Student: The starting design is a nanobody with this sequence: QVQLQESGGGLVQPGGSLRLSCAASGFTFSKHFMYWVRQAPEKGLEWVSTISRSGIIFYYKDSVKGRFTVSRDNAKNTLYLQMNSLKPEDAAQYYCATSFREDGERVLYRGQGTQVTVSS

Its target is a PemK/MazF family toxin from a type II toxin-antitoxin system of Eggerthellaceae: MTASPEPLEVWLCRFRFLDAPEVKKVRPAVILEADEGALVAVAVKVTSHAPRDEPGEFEVADLVRAGLLRRSTVRCSQAIEMPFNDLIRRIGELAPADAAKLADGIREAGIARDA

This is the structural model for those sequences.
């Protein structure tokens, strides 16, 4: 039985892009909240690039708990709403110290939706 | 049956402020993301803002960032939009909205809207 996404979980997700909507990339994301009635979640992207000098970016310290295989940065400035159908599988969750950074990053960034 | 009732619209001068409210009933308000959308004459429906169930996560269309603030009061089943520094391009019918999954499809529900007019 597939569990619904919960806050702080890290999931592999399909991402669609406006300039190439038929191209889908699979990337990790951190779940912020889910609306189970609408079957959508809001999440922030995880990337393998180093943090930029931008508000709301931080490196994940506990990669193993998060299910991440390499250096990873959470980009809190880039929230995206995703249908559950694009949430492929849970790969981990943020450790408490990384969850604290997430909370700070969300506050610093003022959440922004990709266009 | 979902009911959403918007209020608080009106006529303001450029640079003015308005606070919109949306009373919700007929569903468990605190379990749903809420949205503000707007429609100007002869234009399609335009997304303005989203707020998560808890109200902790919120985000905006780029053109309203820094001027609009979305909030919710789950104890009162009410959604709000504080609009500051209003511009003529903000003039529109404003709707609060939510969505449900029905028959495998995401269906958007909205109220009848409240008119915001910005004129000098």
């Amino acid at each position: 039985m597939t569990a619904s996404p919960e806050p702080l979980e890290v999931w592999l997700c399909r991402f669609r892009f406006l300039d190439a909507p038929e191209v889908k990339k699979v990337r990790p994301a951190v779940i912020l909240e889910a609306d189970e009635g609408a079957l959508v979640a809001v999440a922030v992207k995880v990337t393998s690039h180093a943090p930029r000098d931008e508000p709301g970016e931080f490196e994940v310290a506990d990669l193993v708990r998060a299910g991440l295989l390499r250096r990873s940065t959470v980009r809190c400035s880039q929230a995206i709403e995703m249908p559950f159908n694009d949430l492929i599988r849970r790969i981990g969750e943020l450790a408490p110290a990384d969850a604290a950074k997430l909370a700070d990053g969300i506050r610093e960034a003022g959440i922004a939706r990709d266009a | 049956q979902v009911q959403l009732q918007e209020s608080g619209g009106g006529l303001v001068q450029p640079g003015g402020s308005l606070r919109l409210s949306c009373a919700a009933s007929g569903f468990t308000f605190s379990k749903h993301f809420m949205y503000w959308v707007r429609q100007a004459p002869e234009k399609g429906l335009e997304w303005v803002s989203t707020i998560s169930r808890s109200g902790i996560i919120f985000y905006y269309k780029d053109s309203v960032k820094g001027r609009f603030t979305v909030s919710r009061d789950n104890a009162k089943n009410t959604l709000y939009l504080q609009m500051n520094s209003l511009k003529p391009e903000d003039a529109a019918q404003y709707y609060c909205a939510t969505s449900f999954r029905e028959d495998g499809e995401r269906v958007l529900y909205r109220g009848q809207g409240t008119q915001v007019t910005v004129s000098s």

How does the nanobody sit on it?

Tutor: All structures and outcomes here are computed, so experiments might show something different. Numbering runs sequentially along each chain, without an antibody scheme.

In the binder's CDR1, Phe33 lies against target residues Glu33 to Asp35 and Val40 to Val42, with a backbone hydrogen bond to Asp35. Its neighbour His32 touches target Gly37, and Tyr35 hydrogen-bonds to target Glu81. In CDR2, Ser52, Arg53 and Ser54 all hydrogen-bond to target Glu33, while Ile57 and Tyr59 rest on target Val42. In CDR3, Arg101 pairs its backbone with that of target Gly37, and Arg106 forms a salt bridge with target Glu81. This design is our first reference.

Student: What do p.Ser52Thr and p.Arg101Val do in the first step?

Tutor: They give a better predicted binder, which becomes the reference. Thr52 keeps the hydrogen bond to target Glu33 and, with an extra methyl group, also reaches target Val42, which binder Ile57 releases. Val101 holds the same contacts with target Gly37, Ala38 and Leu39 as arginine, so these need no long, charged side chain. Binder Gly55 also gains a backbone hydrogen bond to target Arg113. Neither replacement can be credited separately.

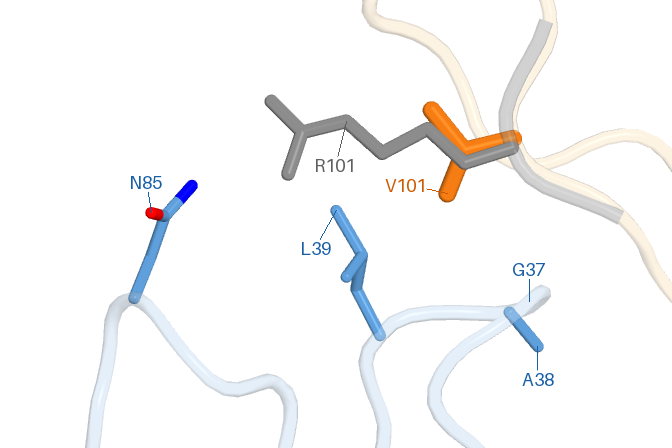
The p.Arg101Val site beside target Gly37, Ala38 and Leu39, with the old side chain gray, the new one orange and target residues blue. Here and below, any dashes link polar atoms that lie close in one sampled model; the discussion ignores those that don't recur across predictions.

Student: What about p.Phe33Met with p.Thr50Ser?

Tutor: That is a much poorer predicted binder, with no reliable placement on the target. Binder Thr50 only grazes target Glu81, whereas Phe33 spans two target strands. Losing the broad, flat ring is the likelier cause, though both replacements come together.

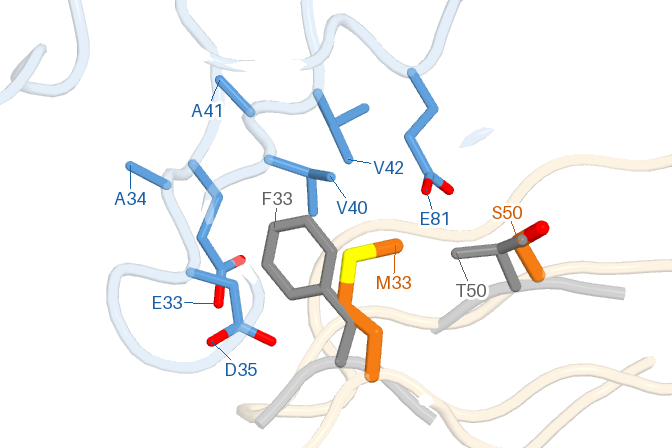
Replacements p.Phe33Met and p.Thr50Ser, with target Glu33 to Asp35, Val40 to Val42 and Glu81.

Student: And two lysines, p.Thr52Lys and p.Phe58Lys?

Tutor: This too is a much poorer predicted binder, and its position is uncertain. In the reference, Thr52 fits against target Glu33 and Val42, while binder Phe58 lies along target Ile111, Ala112 and Arg113, backbone bonded to Ile111. Lysine may be too long for the first site and unwelcome beside the positive Arg113 at the second.

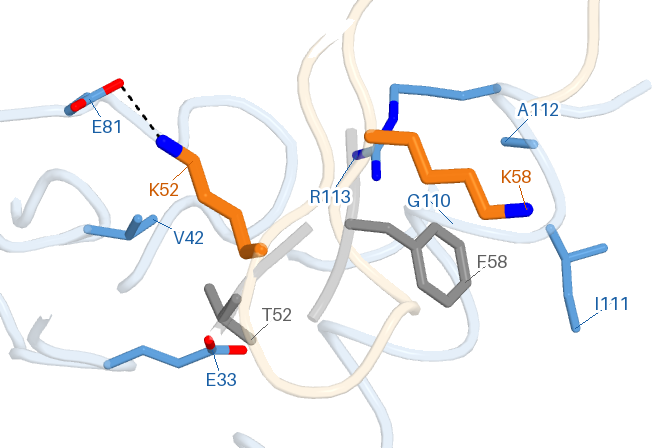
Replacements p.Thr52Lys and p.Phe58Lys, with target Glu33, Val42 and Gly110 to Arg113.

Student: How do p.His32Ser and p.Phe100Val fare?

Tutor: The variant is a comparable predicted binder, so the reference stays. His32's packing against target Gly37 gives way to a faint contact between serine and target Asp35. Binder position 100 only brushes target Gly37 and Ala38 with either side chain. Neither ring seems essential.

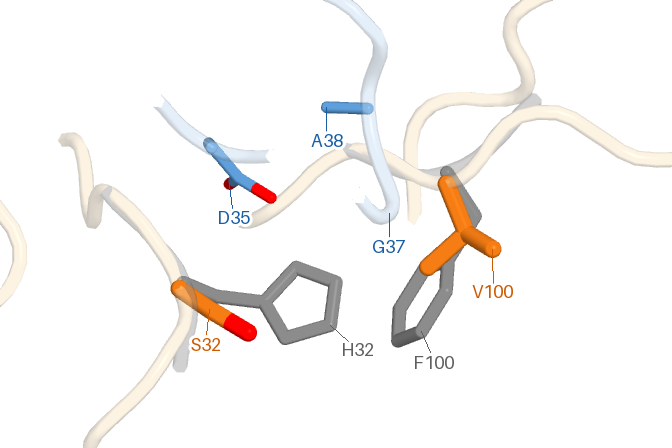
Replacements p.His32Ser and p.Phe100Val near target Asp35, Gly37 and Ala38.

Student: What does p.Arg53Tyr do alone?

Tutor: It makes neither a better nor a poorer predicted binder, and is not kept. Arg53 hydrogen-bonds to target Glu33 and the backbone of Ala34; tyrosine leans against those same residues instead. The packing may roughly repay the lost bonds.

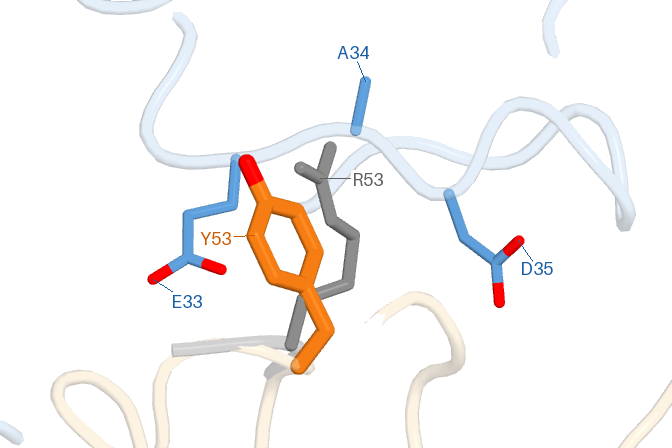
The p.Arg53Tyr site beside target Glu33, Ala34 and Asp35.

Student: What comes of p.Lys31Leu, p.Thr52Ser and p.Ile57Val?

Tutor: A poorer predicted binder. Binder position 31 hardly meets target Asp35 either way. Ser52 retains the bond to target Glu33 but loses target Val42, which Val57 picks up while staying on target Leu32. A backbone hydrogen bond from binder Val70 to target Arg113 also disappears. This fits a useful role for Thr52's methyl group, without isolating it.

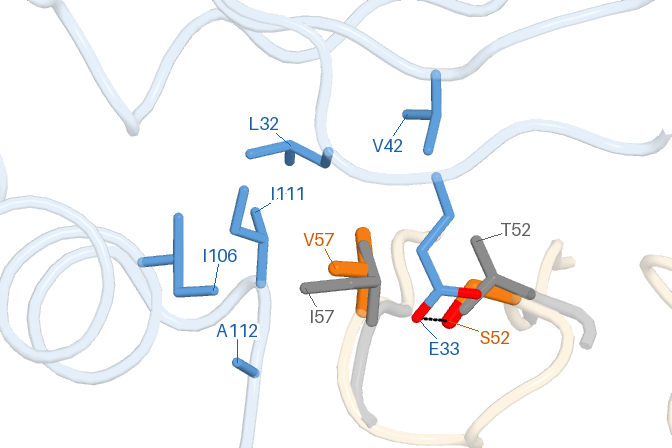
Replacements p.Ile57Val and p.Thr52Ser near target Leu32, Glu33 and Val42.

Student: How about p.Phe33Tyr, p.Phe58Leu and p.Ser99Arg?

Tutor: Together they make a far poorer predicted binder, without a dependable pose. Tyrosine adds a hydroxyl to the closely packed Phe33 ring, leucine removes the ring lying along target Ile111 to Arg113, and arginine adds bulk where serine just skims target Ala38. Any of these could be responsible.

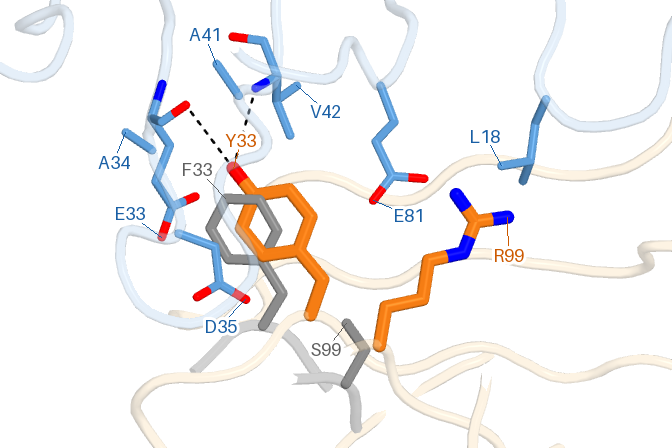
Replacements p.Phe33Tyr and p.Ser99Arg, with target Glu33 to Asp35, Ala41 and Val42.

Student: And p.Phe33Glu by itself?

Tutor: It is a much poorer predicted binder, and no convincing complex emerges. Here binder position 33 alone is responsible. Glutamate gives up the aromatic surface over target Val40 to Val42 and would put a negative charge near target Glu33 and Asp35, both plausible penalties.

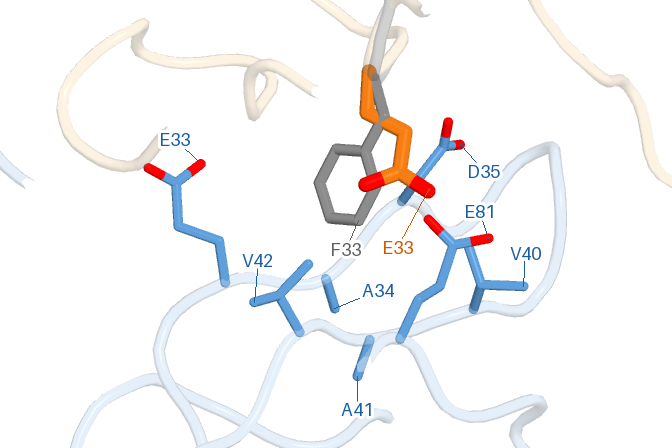
The p.Phe33Glu variant laid onto the reference pose, with target Glu33 to Asp35 and Val40 to Val42.

Student: What happens with p.Ile56Glu?

Tutor: The design is a better predicted binder and takes over as the reference. Ile56 meets target Arg113 through a hydrogen bond between backbones; Glu56 forms a salt bridge with it instead. Pairing opposite charges probably helps, even though binder Val70 loses its backbone bond to that arginine.

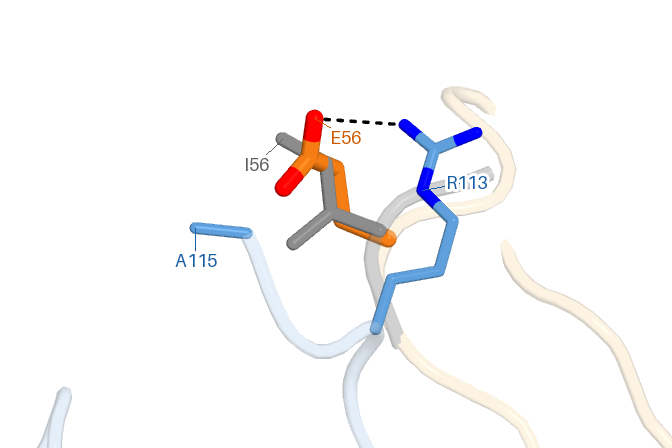
The p.Ile56Glu site with target Arg113 and Ala115.

Student: What does p.Phe33Val give?

Tutor: A far poorer predicted binder, which cannot be placed with confidence. Valine is hydrophobic and uncharged, so charge cannot be the whole problem at this position. Its short, branched side chain presumably cannot cover both target strands as phenylalanine does.

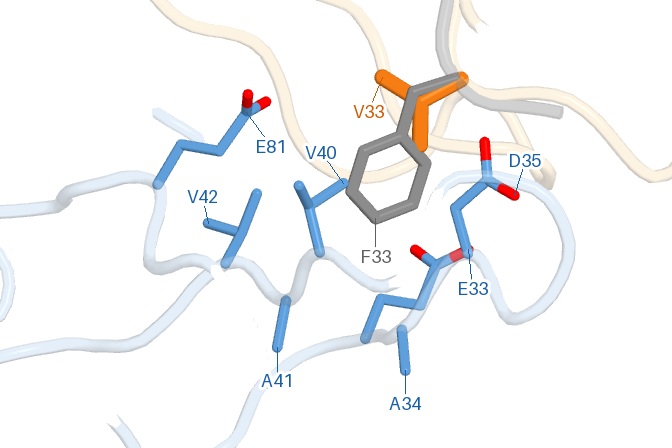
The p.Phe33Val variant laid onto the reference pose, with target Glu33 to Asp35 and Val40 to Val42.

Student: The next step combines p.Arg53Gly, p.Ser99Thr and p.Phe100His. How does it compare?

Tutor: It is a better predicted binder, and all three replacements pass into the reference. Gly53 keeps the backbone hydrogen bond to target Glu33, while giving up arginine's salt bridge there and its bond to target Ala34. Thr99 lightly touches target Asp35 as well as Ala38, and His100 remains as peripheral as phenylalanine. These contacts do not explain the gain. Glycine might let the loop turn more easily, but that is conjecture.

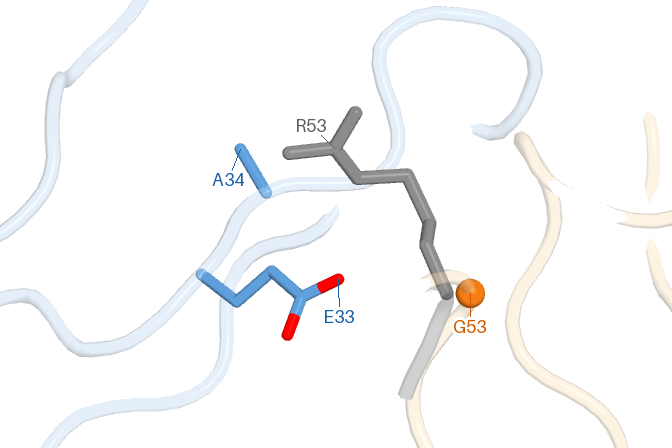
The p.Arg53Gly site beside target Glu33 and Ala34.

Student: And a glycine next door, p.Ser54Gly?

Tutor: That one is a poorer predicted binder. Ser54 holds target Glu33 through both backbone and hydroxyl, and glycine keeps only the backbone bond. Binder Arg106 also loses its bond to the backbone of target Leu39. The hydroxyl appears to matter as a short donor well placed for the carboxylate.

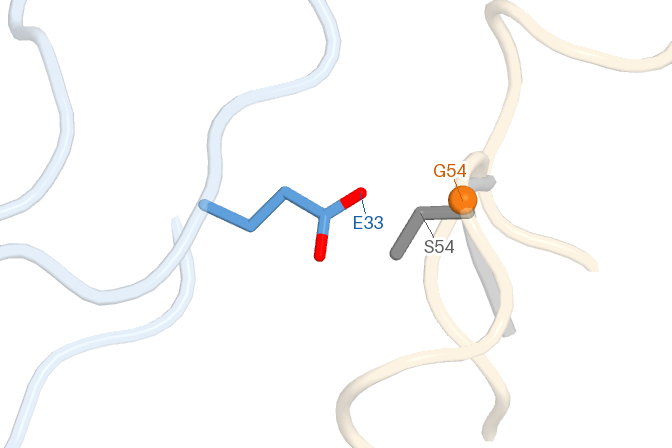
The p.Ser54Gly site beside target Glu33.

Student: What about p.Thr99Ser, p.His100Phe and p.Val101Tyr?

Tutor: As a predicted binder it is about level, leaving the reference unchanged. Binder positions 99 and 100 keep their light contacts, and Tyr101 reproduces valine's hold on target Gly37 to Leu39. Binder Arg106 trades bonds to the backbone of target Ala38 and Leu39 for contact with Val40 and a salt bridge to Glu81. CDR3 seems to have more than one workable arrangement.

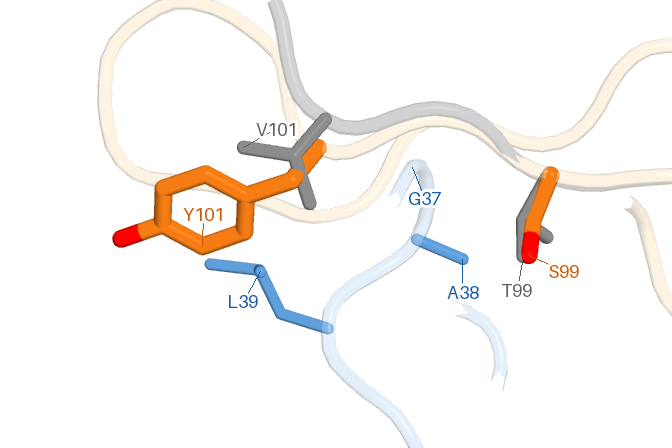
Replacements p.Val101Tyr and p.Thr99Ser near target Gly37, Ala38 and Leu39.

Student: How do p.Tyr35Asp and p.Thr50Arg turn out?

Tutor: The pair yields a poorer predicted binder. Binder Asp35 has no steady contact, whereas tyrosine both rests against target Glu81 and hydrogen-bonds to it. Arg50 turns threonine's glancing contact with Glu81 into a salt bridge, and binder Val70 regains its bond to target Arg113. Either these fail to make up for the tyrosine, or arginine brings a cost of its own.

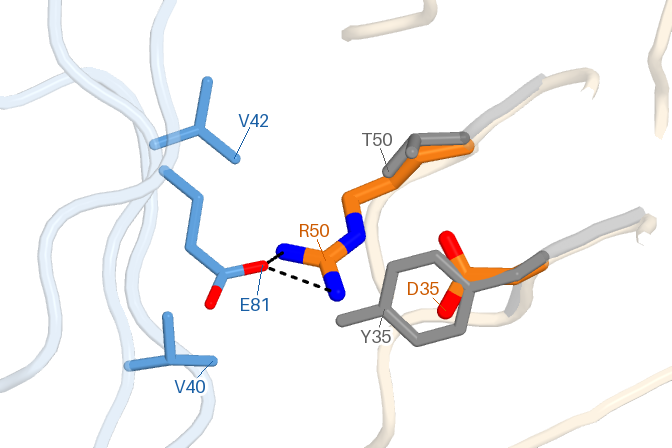
Replacements p.Thr50Arg and p.Tyr35Asp near target Val40, Val42 and Glu81.

Student: What is the effect of p.Thr52Arg?

Tutor: The result is a much poorer predicted binder with no trustworthy pose. Arginine could in principle pair with target Glu33, but threonine already bonds to it while fitting against target Val42. Together with the earlier lysine variant, this suggests too little room for a long side chain.

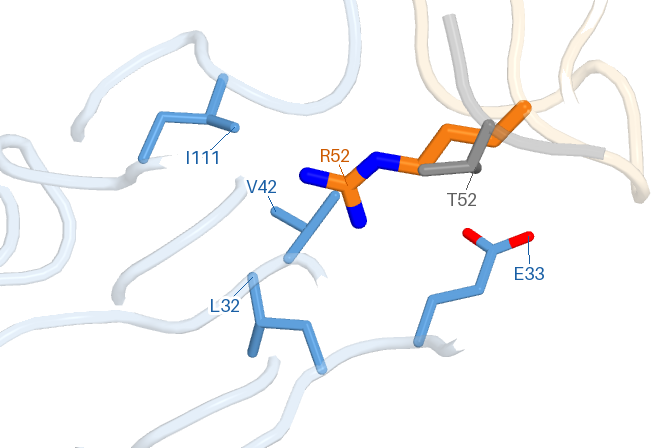
The p.Thr52Arg site among target Leu32, Glu33, Val42 and Ile111.

Student: And p.Glu56Phe, p.Thr99Pro and p.Val101Thr?

Tutor: They produce a far poorer predicted binder. Glu56 only skims target Ile111 to Arg113 in the current reference, so its earlier salt bridge is not constant. Phe56 lies on target Ala112 and pairs backbones with Arg113, and binder Tyr59 gains a hydrogen bond to target Glu81. In CDR3, however, Pro99 loses the light touch on target Asp35, Thr101 leaves target Ala38, and Arg106 drops its bond to target Leu39. Proline's rigidity or threonine's polarity may disturb that loop, but the lost charge at position 56 could also contribute.

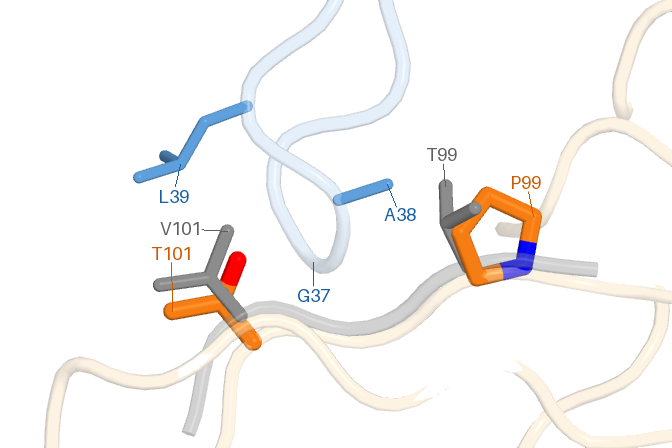
Replacements p.Val101Thr and p.Thr99Pro near target Gly37, Ala38 and Leu39.

Student: What follows from p.Ser54Asn with p.Val101Leu?

Tutor: This variant is a poorer predicted binder. Leu101 preserves valine's contacts, which points suspicion at Asn54. It still hydrogen-bonds to target Glu33, but its backbone bond is gone, as are the bonds from binder Thr52 and Gly53. The larger amide may displace the loop from that glutamate.

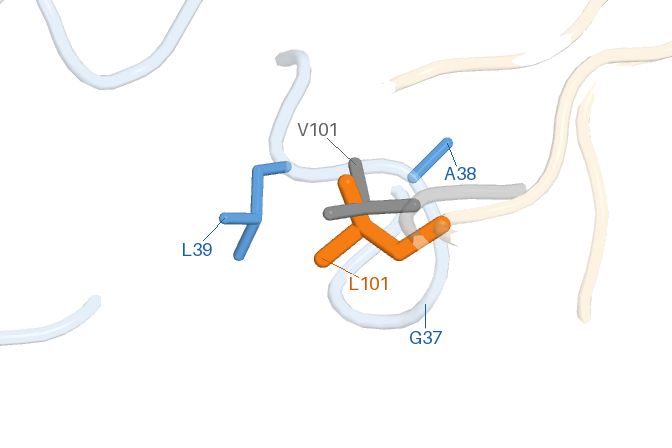
The p.Val101Leu site beside target Gly37, Ala38 and Leu39.

Student: How does p.Thr50Tyr do?

Tutor: It is a poorer predicted binder than the reference. Where threonine scarcely reaches target Glu81, tyrosine settles against target Val42, but binder Tyr59 loses its own contact there. The new ring seems to compete with its neighbour for one surface.

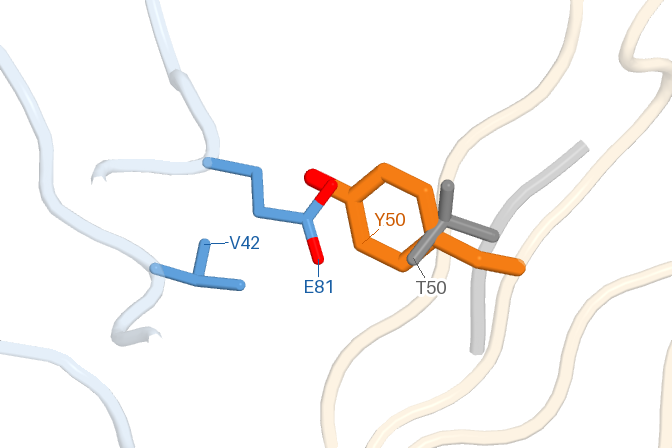
The p.Thr50Tyr site with target Val42 and Glu81.

Student: Which design comes out best overall?

Tutor: The reference carrying p.Ser52Thr, p.Arg53Gly, p.Ile56Glu, p.Ser99Thr, p.Phe100His and p.Arg101Val. It is a much better predicted binder than the start, with a confidently modelled interface. Its sequence is: QVQLQESGGGLVQPGGSLRLSCAASGFTFSKHFMYWVRQAPEKGLEWVSTITGSGEIFYYKDSVKGRFTVSRDNAKNTLYLQMNSLKPEDAAQYYCATTHVEDGERVLYRGQGTQVTVSS

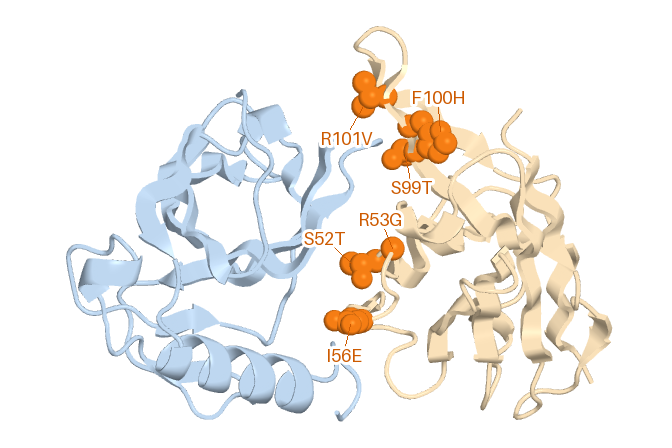
The whole final complex, with the target pale blue, the binder pale orange and side chains that differ from the start as orange spheres.

Student: So what does this target want from a binder?

Tutor: The predictions favor phenylalanine at binder position 33, spread across the target strands carrying Glu33 to Asp35 and Val40 to Val42. They also favor a compact CDR2 around target Glu33, with hydroxyls from Thr52 and Ser54 and backbone bonds from Gly53 and Ser54.

Around that core, the best design keeps Tyr35 on target Glu81, Ile57 on target Leu32, Phe58 along target Ile111 to Arg113, and Tyr59 on target Val42 and Ala79. Glutamate is preferred to isoleucine at binder position 56, near target Arg113. Binder position 101 bonds to target Gly37 through its backbone and appears to accept varied side chains that can cover target Ala38 and Leu39, whose backbones binder Arg106 also holds.

The predictions argue against removing the ring at binder position 33, placing long or bulky residues at 50 or 52, and shrinking or enlarging Ser54. Aspartate at 35 and proline at 99 are suspect too, though each appears only alongside other replacements.